Target, the bacterial acyl-coenzyme A thioesterase THEM4: MSAPVATAEPGWVPIEPFPNSEGTFLVPDADRIRIAYFRKPDAGTLYARAWFGPRALGPPGHVHGGAMAAVLDECMGAVSWMNGHFSVAAQISISFVGLLPIGTDTTVEAWIEKVEGRKVYARAHMKDPSGLVVTEGQGLFVILKEDVLASLSRR

Starting design, a 91-residue minibinder: SNVSLDGRNAVMIDLKSGLRVVVYPYGIKLKNRETGEYKPVKLSEFSKEDLEEILEKAEEFLKKVKDMNEPVKNGIEIFLRVFLKPHIESM

Computed backbone of the complex, before any changes:
């Protein structure tokens, strides 16, 4: 079964928010999750299109909550990295406010709420095609020291 | 060579090869000179010579720039040191 990730909205520019992103958990074109990332030029908000396929099934006919959580976690981390904060998740909180049918294209918005020292507080929400928020998230991300980042990037 | 800010959040470089590139904390994009459209590209799609020019010119520019978003400037500096330079050395 083939399904496209929805195209960009006017004014969105495609991005790849993590350097060396091959083999990441959320690889494109998987039968589980397909995702593409965007930004508006010179803006801090990250946008994503996410599609959930048959291997993301949870409740009958609907997307597994964990699949939606993984997308929000990735987007909150990505918006931190997009804005120059190379961080990792310390804590995320996800609220499931509606069911999402399998095969539905969604739009995710993620943004930084605040930065306090090495702590980045990020938020995100996932909307269905009608604009209804079905899942929302918040997270605390901790900025890595450069020597730690360099060590992890080597392996 | 022509190096400038692209807004407050990126460094734009016109390379000797004729390519226009834009450097972000998360990577490098091509910017079409006629349409202004951005295209993401992998580091492996560049010649070593172009990547060396990008590194040299971006580092020099960032030492002198005054109007850049400070977290983004720092992020680009880290990108150059942690991701770009080792990639060039591996080529």
């Amino acid at each position: 079964m083939s399904a496209p990730v929805a195209t960009a909205e006017p004014g969105w520019v495609p991005i790849e928010p993590f350097p060396n992103s091959e083999g990441t958990f959320l690889v494109p074109d998987a039968d589980r999750i397909r995702i593409a990332y965007f930004r508006k030029p010179d803006a801090g908000t990250l946008y994503a299109r996410a599609w959930f396929g048959p291997r993301a099934l949870g409740p009958p006919g609907h997307v597994h909550g964990g699949a939606m959580a993984a997308v929000l976690d990735e987007c909150m981390g990505a918006v931190s990295w997009m804005n120059g904060h190379f961080s990792v998740a310390a804590q995320i909180s996800i609220s499931f406010v509606g069911l999402l049918p399998i095969g539905t294209d969604t739009t995710v918005e993620a943004w930084i709420e605040k930065v306090e020292g090495r702590k980045v507080y990020a938020r995100a929400h996932m909307k269905d095609p009608s604009g209804l928020v079905v899942t929302e998230g918040q997270g605390l991300f901790v900025i890595l020291k450069e020597d730690v980042l360099a060590s992890l990037s080597r392996r | 060579s022509n190096v400038s800010l692209d807004g407050r959040n990126a460094v734009m470089i016109d390379l000797k090869s004729g390519l226009r590139v834009v450097v972000y904390p998360y990577g490098i994009k091509l910017k079409n000179r006629e349409t202004g459209e951005y295209k993401p590209v992998k580091l492996s799609e560049f010649s070593k010579e172009d990547l060396e020019e990008i590194l040299e010119k971006a580092e020099e520019f960032l030492k002198k720039v005054k109007d850049m978003n400070e977290p983004v400037k720092n992020g680009i500096e880290i990108f150059l040191r942690v991701f770009l330079k080792p990639h060039i050395e591996s080529m």

The site on the target combined a loop running from Val13 to Asn20, a polar patch around Arg39 and Asp42, a largely nonpolar stretch from Trp81 to Phe86, and a helix bearing Glu146, Leu149, Ala150 and Ser153. All structures and outcomes here were computed, not measured. Each variant was built on the best design so far, the reference, and compared with it. Substitutions always refer to the binder.

Our calculations indicated that Ile78Pro + Val82Asn strongly disfavored complex formation. In the binder's second helix, Ile78 had packed against target Phe86 and Glu146, and Val82 against target Glu146, Leu149 and Ala150. The variant had no reliable pose. Proline probably disrupted the helix, while asparagine brought a polar amide to a nonpolar contact.

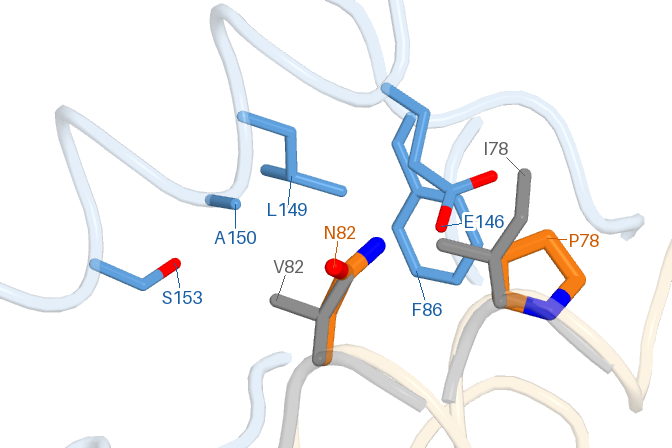
Ile78Pro + Val82Asn overlaid on the earlier pose near target Phe86, Glu146 and Leu149, with old side chains gray, new ones orange and target residues blue. Each close-up shows one of several predicted models, with close polar atoms joined by dashes; the discussion ignores those that don't recur across predictions.

Next to the reference, the Arg8Leu + Phe83Trp variant was predicted to bind better and replaced it. Leu8 kept the backbone hydrogen bond to target Asp42. Trp83 retained the phenylalanine's contacts with target Pro19, Leu149 and Ser153 and added Trp81 and Phe86, although binder Lys29 lost target Ile15. The larger ring may have helped, but it was not tested alone.

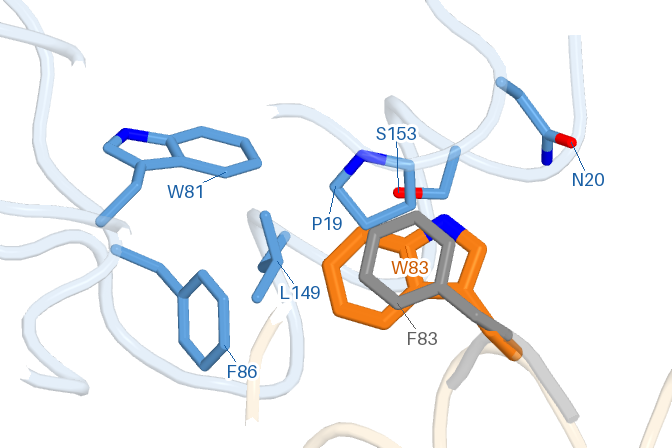
Phe83Trp among target Pro19, Trp81, Phe86 and Leu149.

With Lys29Gln + Trp83Phe, modelled binding improved again, and this became the reference. Strand residue Gln29 kept the hydrogen bond to the backbone of target Pro14 and added one to target Arg39, which binder Tyr24 now also packed against and hydrogen-bonded. A neutral amide plausibly suited that arginine better than a positive lysine. Restoring Phe83 gave up the extra aromatic contacts, so these were evidently dispensable.

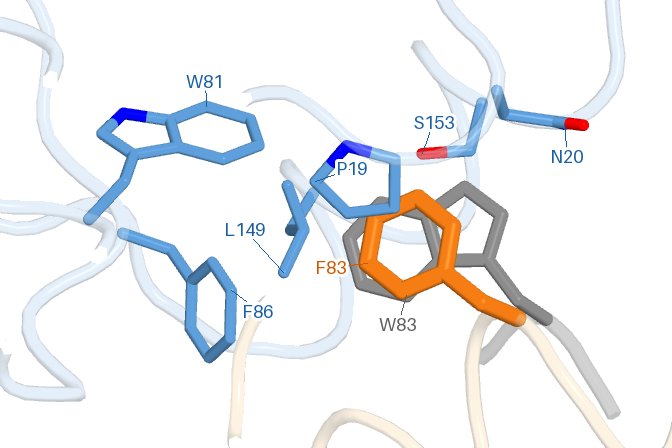
Trp83Phe among target Pro19, Trp81, Phe86 and Leu149.

Relative to the reference, Pro71Leu + Val72Thr probably bound far worse. Leu71 still touched target His85, but Thr72 lost the valine's packing on target Asn83. Swapping a methyl for a hydroxyl may have weakened that contact, and removing proline may have changed the helix locally.

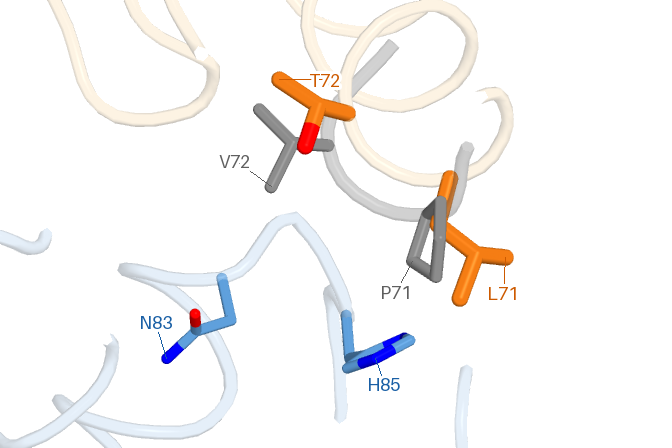
Pro71Leu + Val72Thr beside target Asn83 and His85.

Leu8Met + Tyr26Arg + Phe83Ser was calculated to strongly disfavor the complex, and the model could not place it with confidence. Loop residue Tyr26 had covered target Ile15, Pro17 and Met82 and hydrogen-bonded to target Arg39. Arginine there risked charge repulsion, while Ser83 removed a large hydrophobic side chain. Either could have outweighed the mild change at position 8.

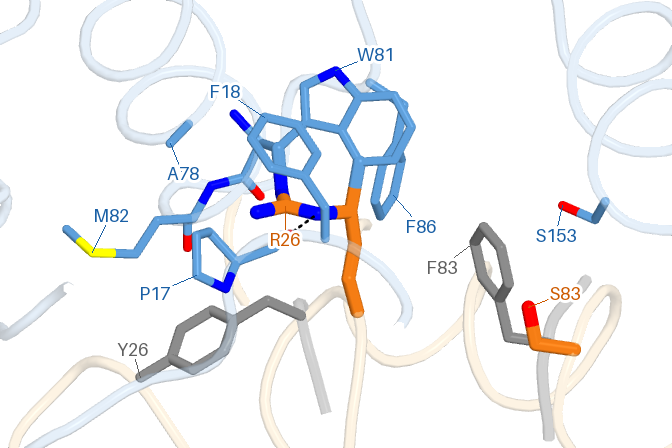
Tyr26Arg + Phe83Ser with target Pro17, Trp81, Met82 and Phe86.

The Gln29Glu + Tyr38Lys + Phe83Leu variant was also expected to bind far worse. Glu29 formed a salt bridge with target Arg39 but lost the hydrogen bond to target Pro14. Lys38 put a positive charge near the same arginine, where tyrosine had packed on target Val13. Leu83 only grazed the target, and binder Ile78 lost target Glu146. The salt bridge apparently could not offset all this.

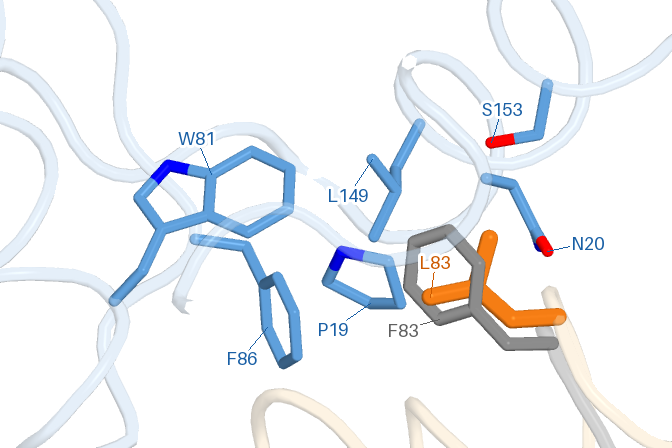
Phe83Leu near target Pro19, Asn20 and Ser153.

For Pro40Tyr + Pro71Trp, predicted binding deteriorated. In a binder loop, position 40 moved from target Pro14 and Ile15 to Glu16 and Pro19, while Trp71 reached beyond target His85 to Ile112 and Val115. However, binder Ile78 lost target Glu146 and binder Phe83 lost target Pro19, suggesting that the bulky rings shifted the helix.

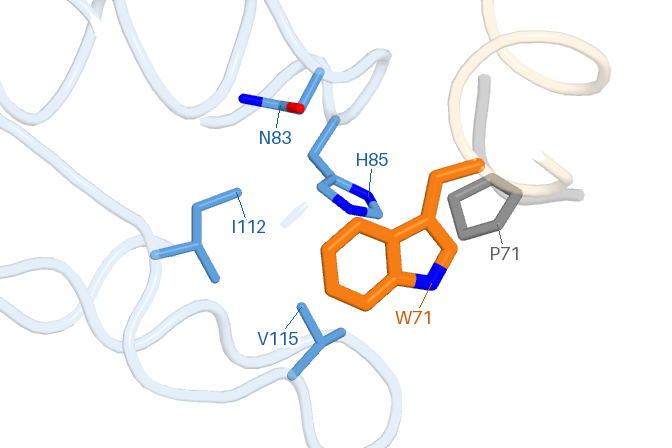
Pro71Trp with target His85, Ile112 and Val115.

Pro25Met + Tyr26Phe probably bound much worse than the reference, and no dependable pose emerged. Pro25 had rested on target Gly84, and methionine may have loosened this binder loop. Phe26 also lacked the hydroxyl for bonding to target Arg39, but the two effects could not be separated.

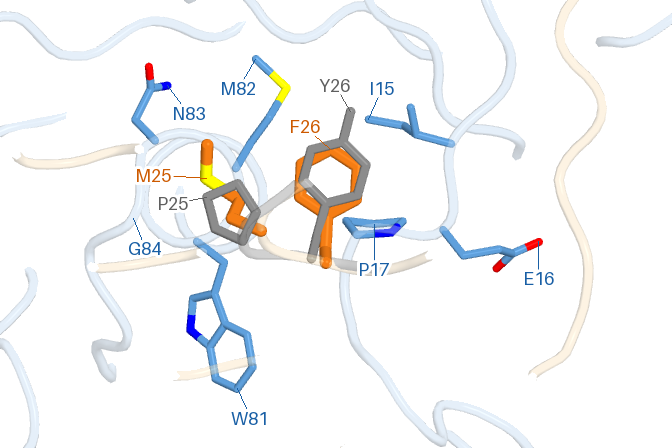
Pro25Met + Tyr26Phe near target Ile15, Pro17, Met82 and Gly84.

The calculations indicated that Tyr24Phe + Tyr26Arg strongly disfavored binding, again leaving the pose uncertain. Both tyrosines had hydrogen-bonded to target Arg39. This variant removed both hydroxyls and introduced a positive charge beside a nonpolar patch, a likely mismatch.

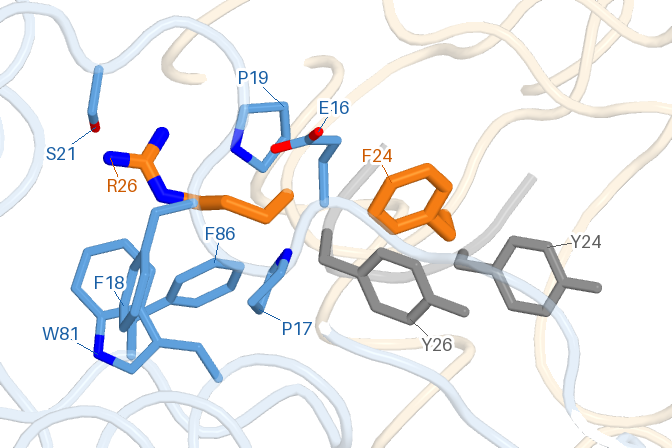
Tyr24Phe + Tyr26Arg with target Pro17, Phe18, Pro19 and Trp81.

Compared with the reference, Gly75Tyr + Val82Ser was predicted to bind far worse, with no well-defined placement. Helix residue Gly75 had just brushed target Gly84 and Phe86, so there may have been no room for a ring. Serine would also offer target Leu149 and Ala150 less nonpolar surface than valine.

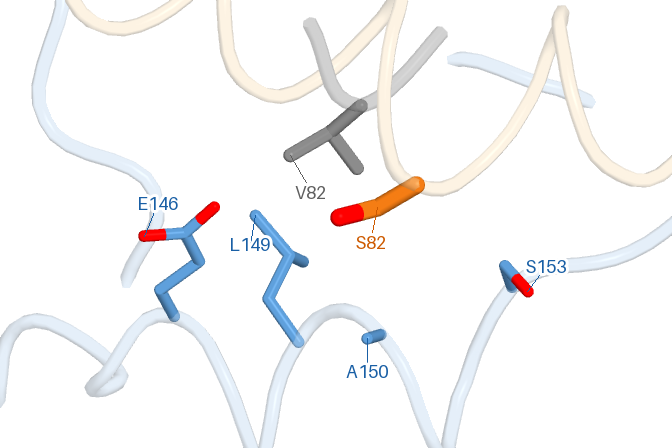
Val82Ser facing target Glu146, Leu149, Ala150 and Ser153.

With Tyr24Thr + Ile78Thr + Val82Ile, modelled binding fell sharply. Thr24 no longer held target Arg39, and Thr78 kept target Phe86 but lost Glu146. Ile82 preserved the valine's contacts, so the smaller threonines seemed the likelier cause.

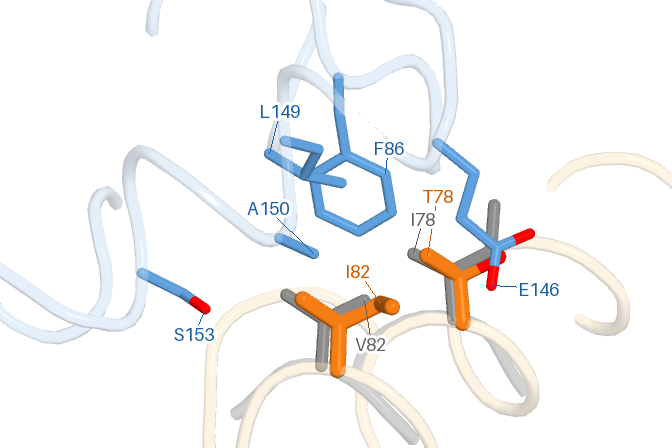
Ile78Thr + Val82Ile against target Phe86, Glu146 and Leu149.

Tyr38Trp + Pro71Leu probably bound far worse too. Trp38 still packed on target Val13 and Leu71 on target His85, so the contacts did not explain the drop. This was another poor prediction involving Pro71Leu, hinting that the proline mattered for backbone shape.

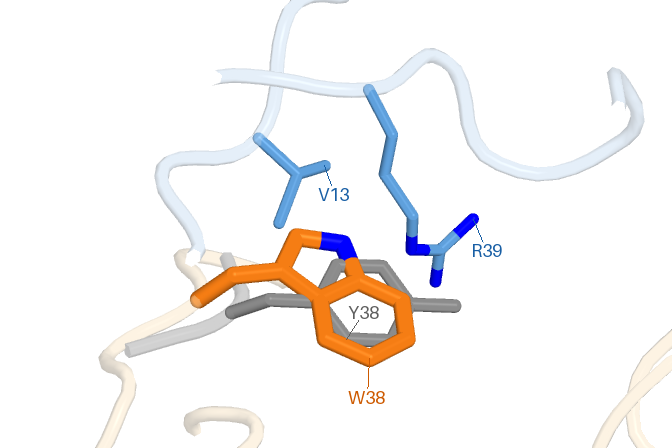
Tyr38Trp beside target Val13 and Arg39.

Asn9His + Tyr24Phe + Val82Ala was computed to strongly disfavor complex formation. Strand residue His9 merely packed on target Asp42, where asparagine had made hydrogen bonds. Phe24 kept its packing on target Arg39 without the hydrogen bond. Ala82 only skimmed target Ser153, and binder Phe83 lost target Pro19, so alanine was probably too small to seat the helix.

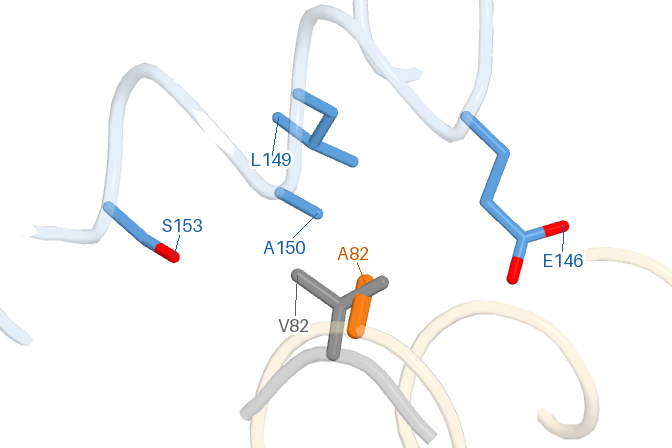
Val82Ala near target Glu146, Leu149, Ala150 and Ser153.

The Leu8Arg + Tyr26Leu + Leu43Trp variant was predicted to bind better and became the reference. The restored Arg8 made no stable contact, dropping the backbone bond to target Asp42. Leu26 traded target Ile15 and Arg39 for Trp81 while keeping Pro17 and Met82. Loop residue Trp43 reached target Asn20, where leucine had made no lasting contact.

Binder Pro25 also gained target Met82, and binder Tyr38 gained target Pro41. Improved packing may have driven the result, since it came even though neither position 24 nor 26 still hydrogen-bonded to target Arg39.

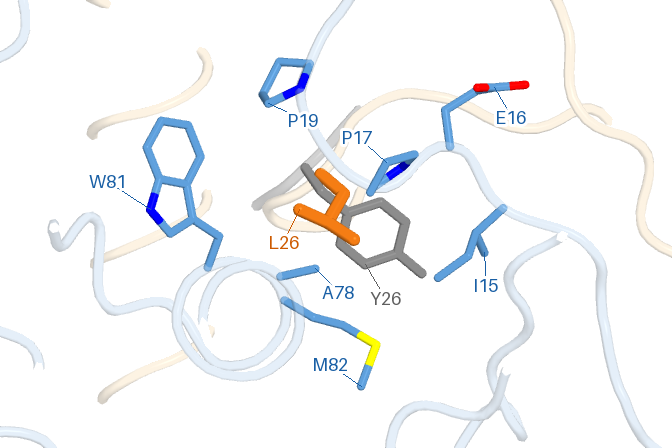
Tyr26Leu among target Pro17, Trp81 and Met82.

With Pro25Val + Pro40Val + Arg81Lys, expected binding deteriorated. Val25 added target Phe86, Val40 added target Ile15 and Glu16, and helix residue Lys81 kept the salt bridge to target Glu146. Yet binder Tyr38, Pro71 and Ile78 lost target Pro41, His85 and Glu146, respectively. Replacing the prolines may have altered the loops enough to unsettle the wider fit.

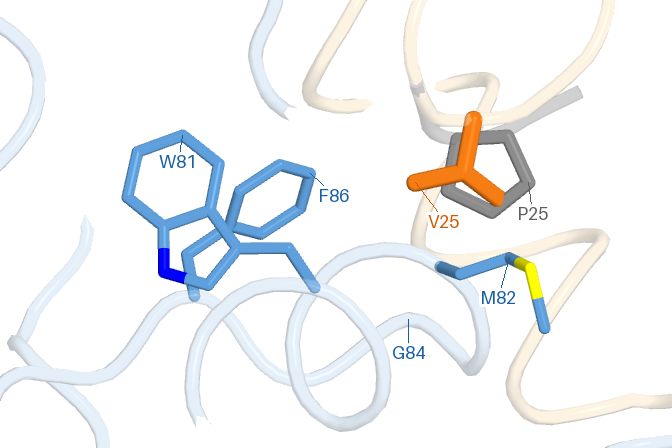
Pro25Val near target Met82, Gly84 and Phe86.

The best design overall was therefore the Leu8Arg + Tyr26Leu + Leu43Trp variant, which differed from the start by Tyr26Leu + Lys29Gln + Leu43Trp. It was predicted to bind far better than the start, with a confidently modelled interface.

Final sequence: SNVSLDGRNAVMIDLKSGLRVVVYPLGIQLKNRETGEYKPVKWSEFSKEDLEEILEKAEEFLKKVKDMNEPVKNGIEIFLRVFLKPHIESM

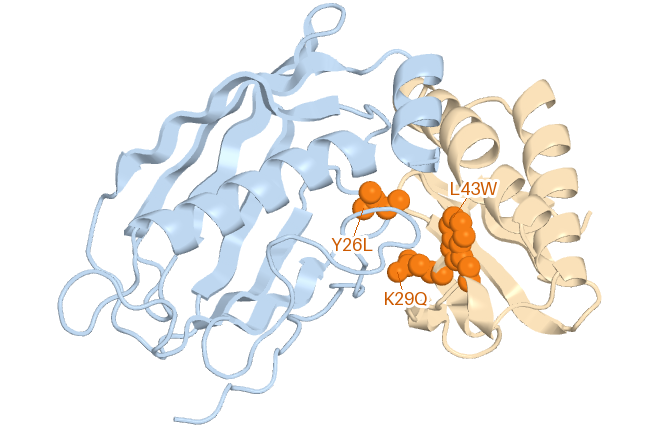
The final complex, with the target pale blue, the binder pale orange and side chains that differ from the start as orange spheres.

For this target, the predictions favored a hydrophobic helix face: binder Ile78 on target Phe86 and Glu146, Val82 on target Leu149 and Ala150, and an aromatic at 83 between target Pro19, Trp81 and Phe86. Binder Phe79 also covered target Pro19, Arg81 paired with target Glu146, and Pro71 and Val72 rested on target His85 and Asn83.

On the binder's strands and loops, they favored leucine at 26 against target Pro17, Trp81 and Met82, neutral glutamine at 29 bonding to target Pro14 and Arg39, tyrosines at 24 and 38, and tryptophan at 43 by target Asn20.

They disfavored variants with small or polar residues at binder positions 78, 82 and 83, a new positive charge at 26 or 38, bulk at 75, or replacements for prolines 25, 40 and 71. Because substitutions always came in groups, each of these preferences remains an inference.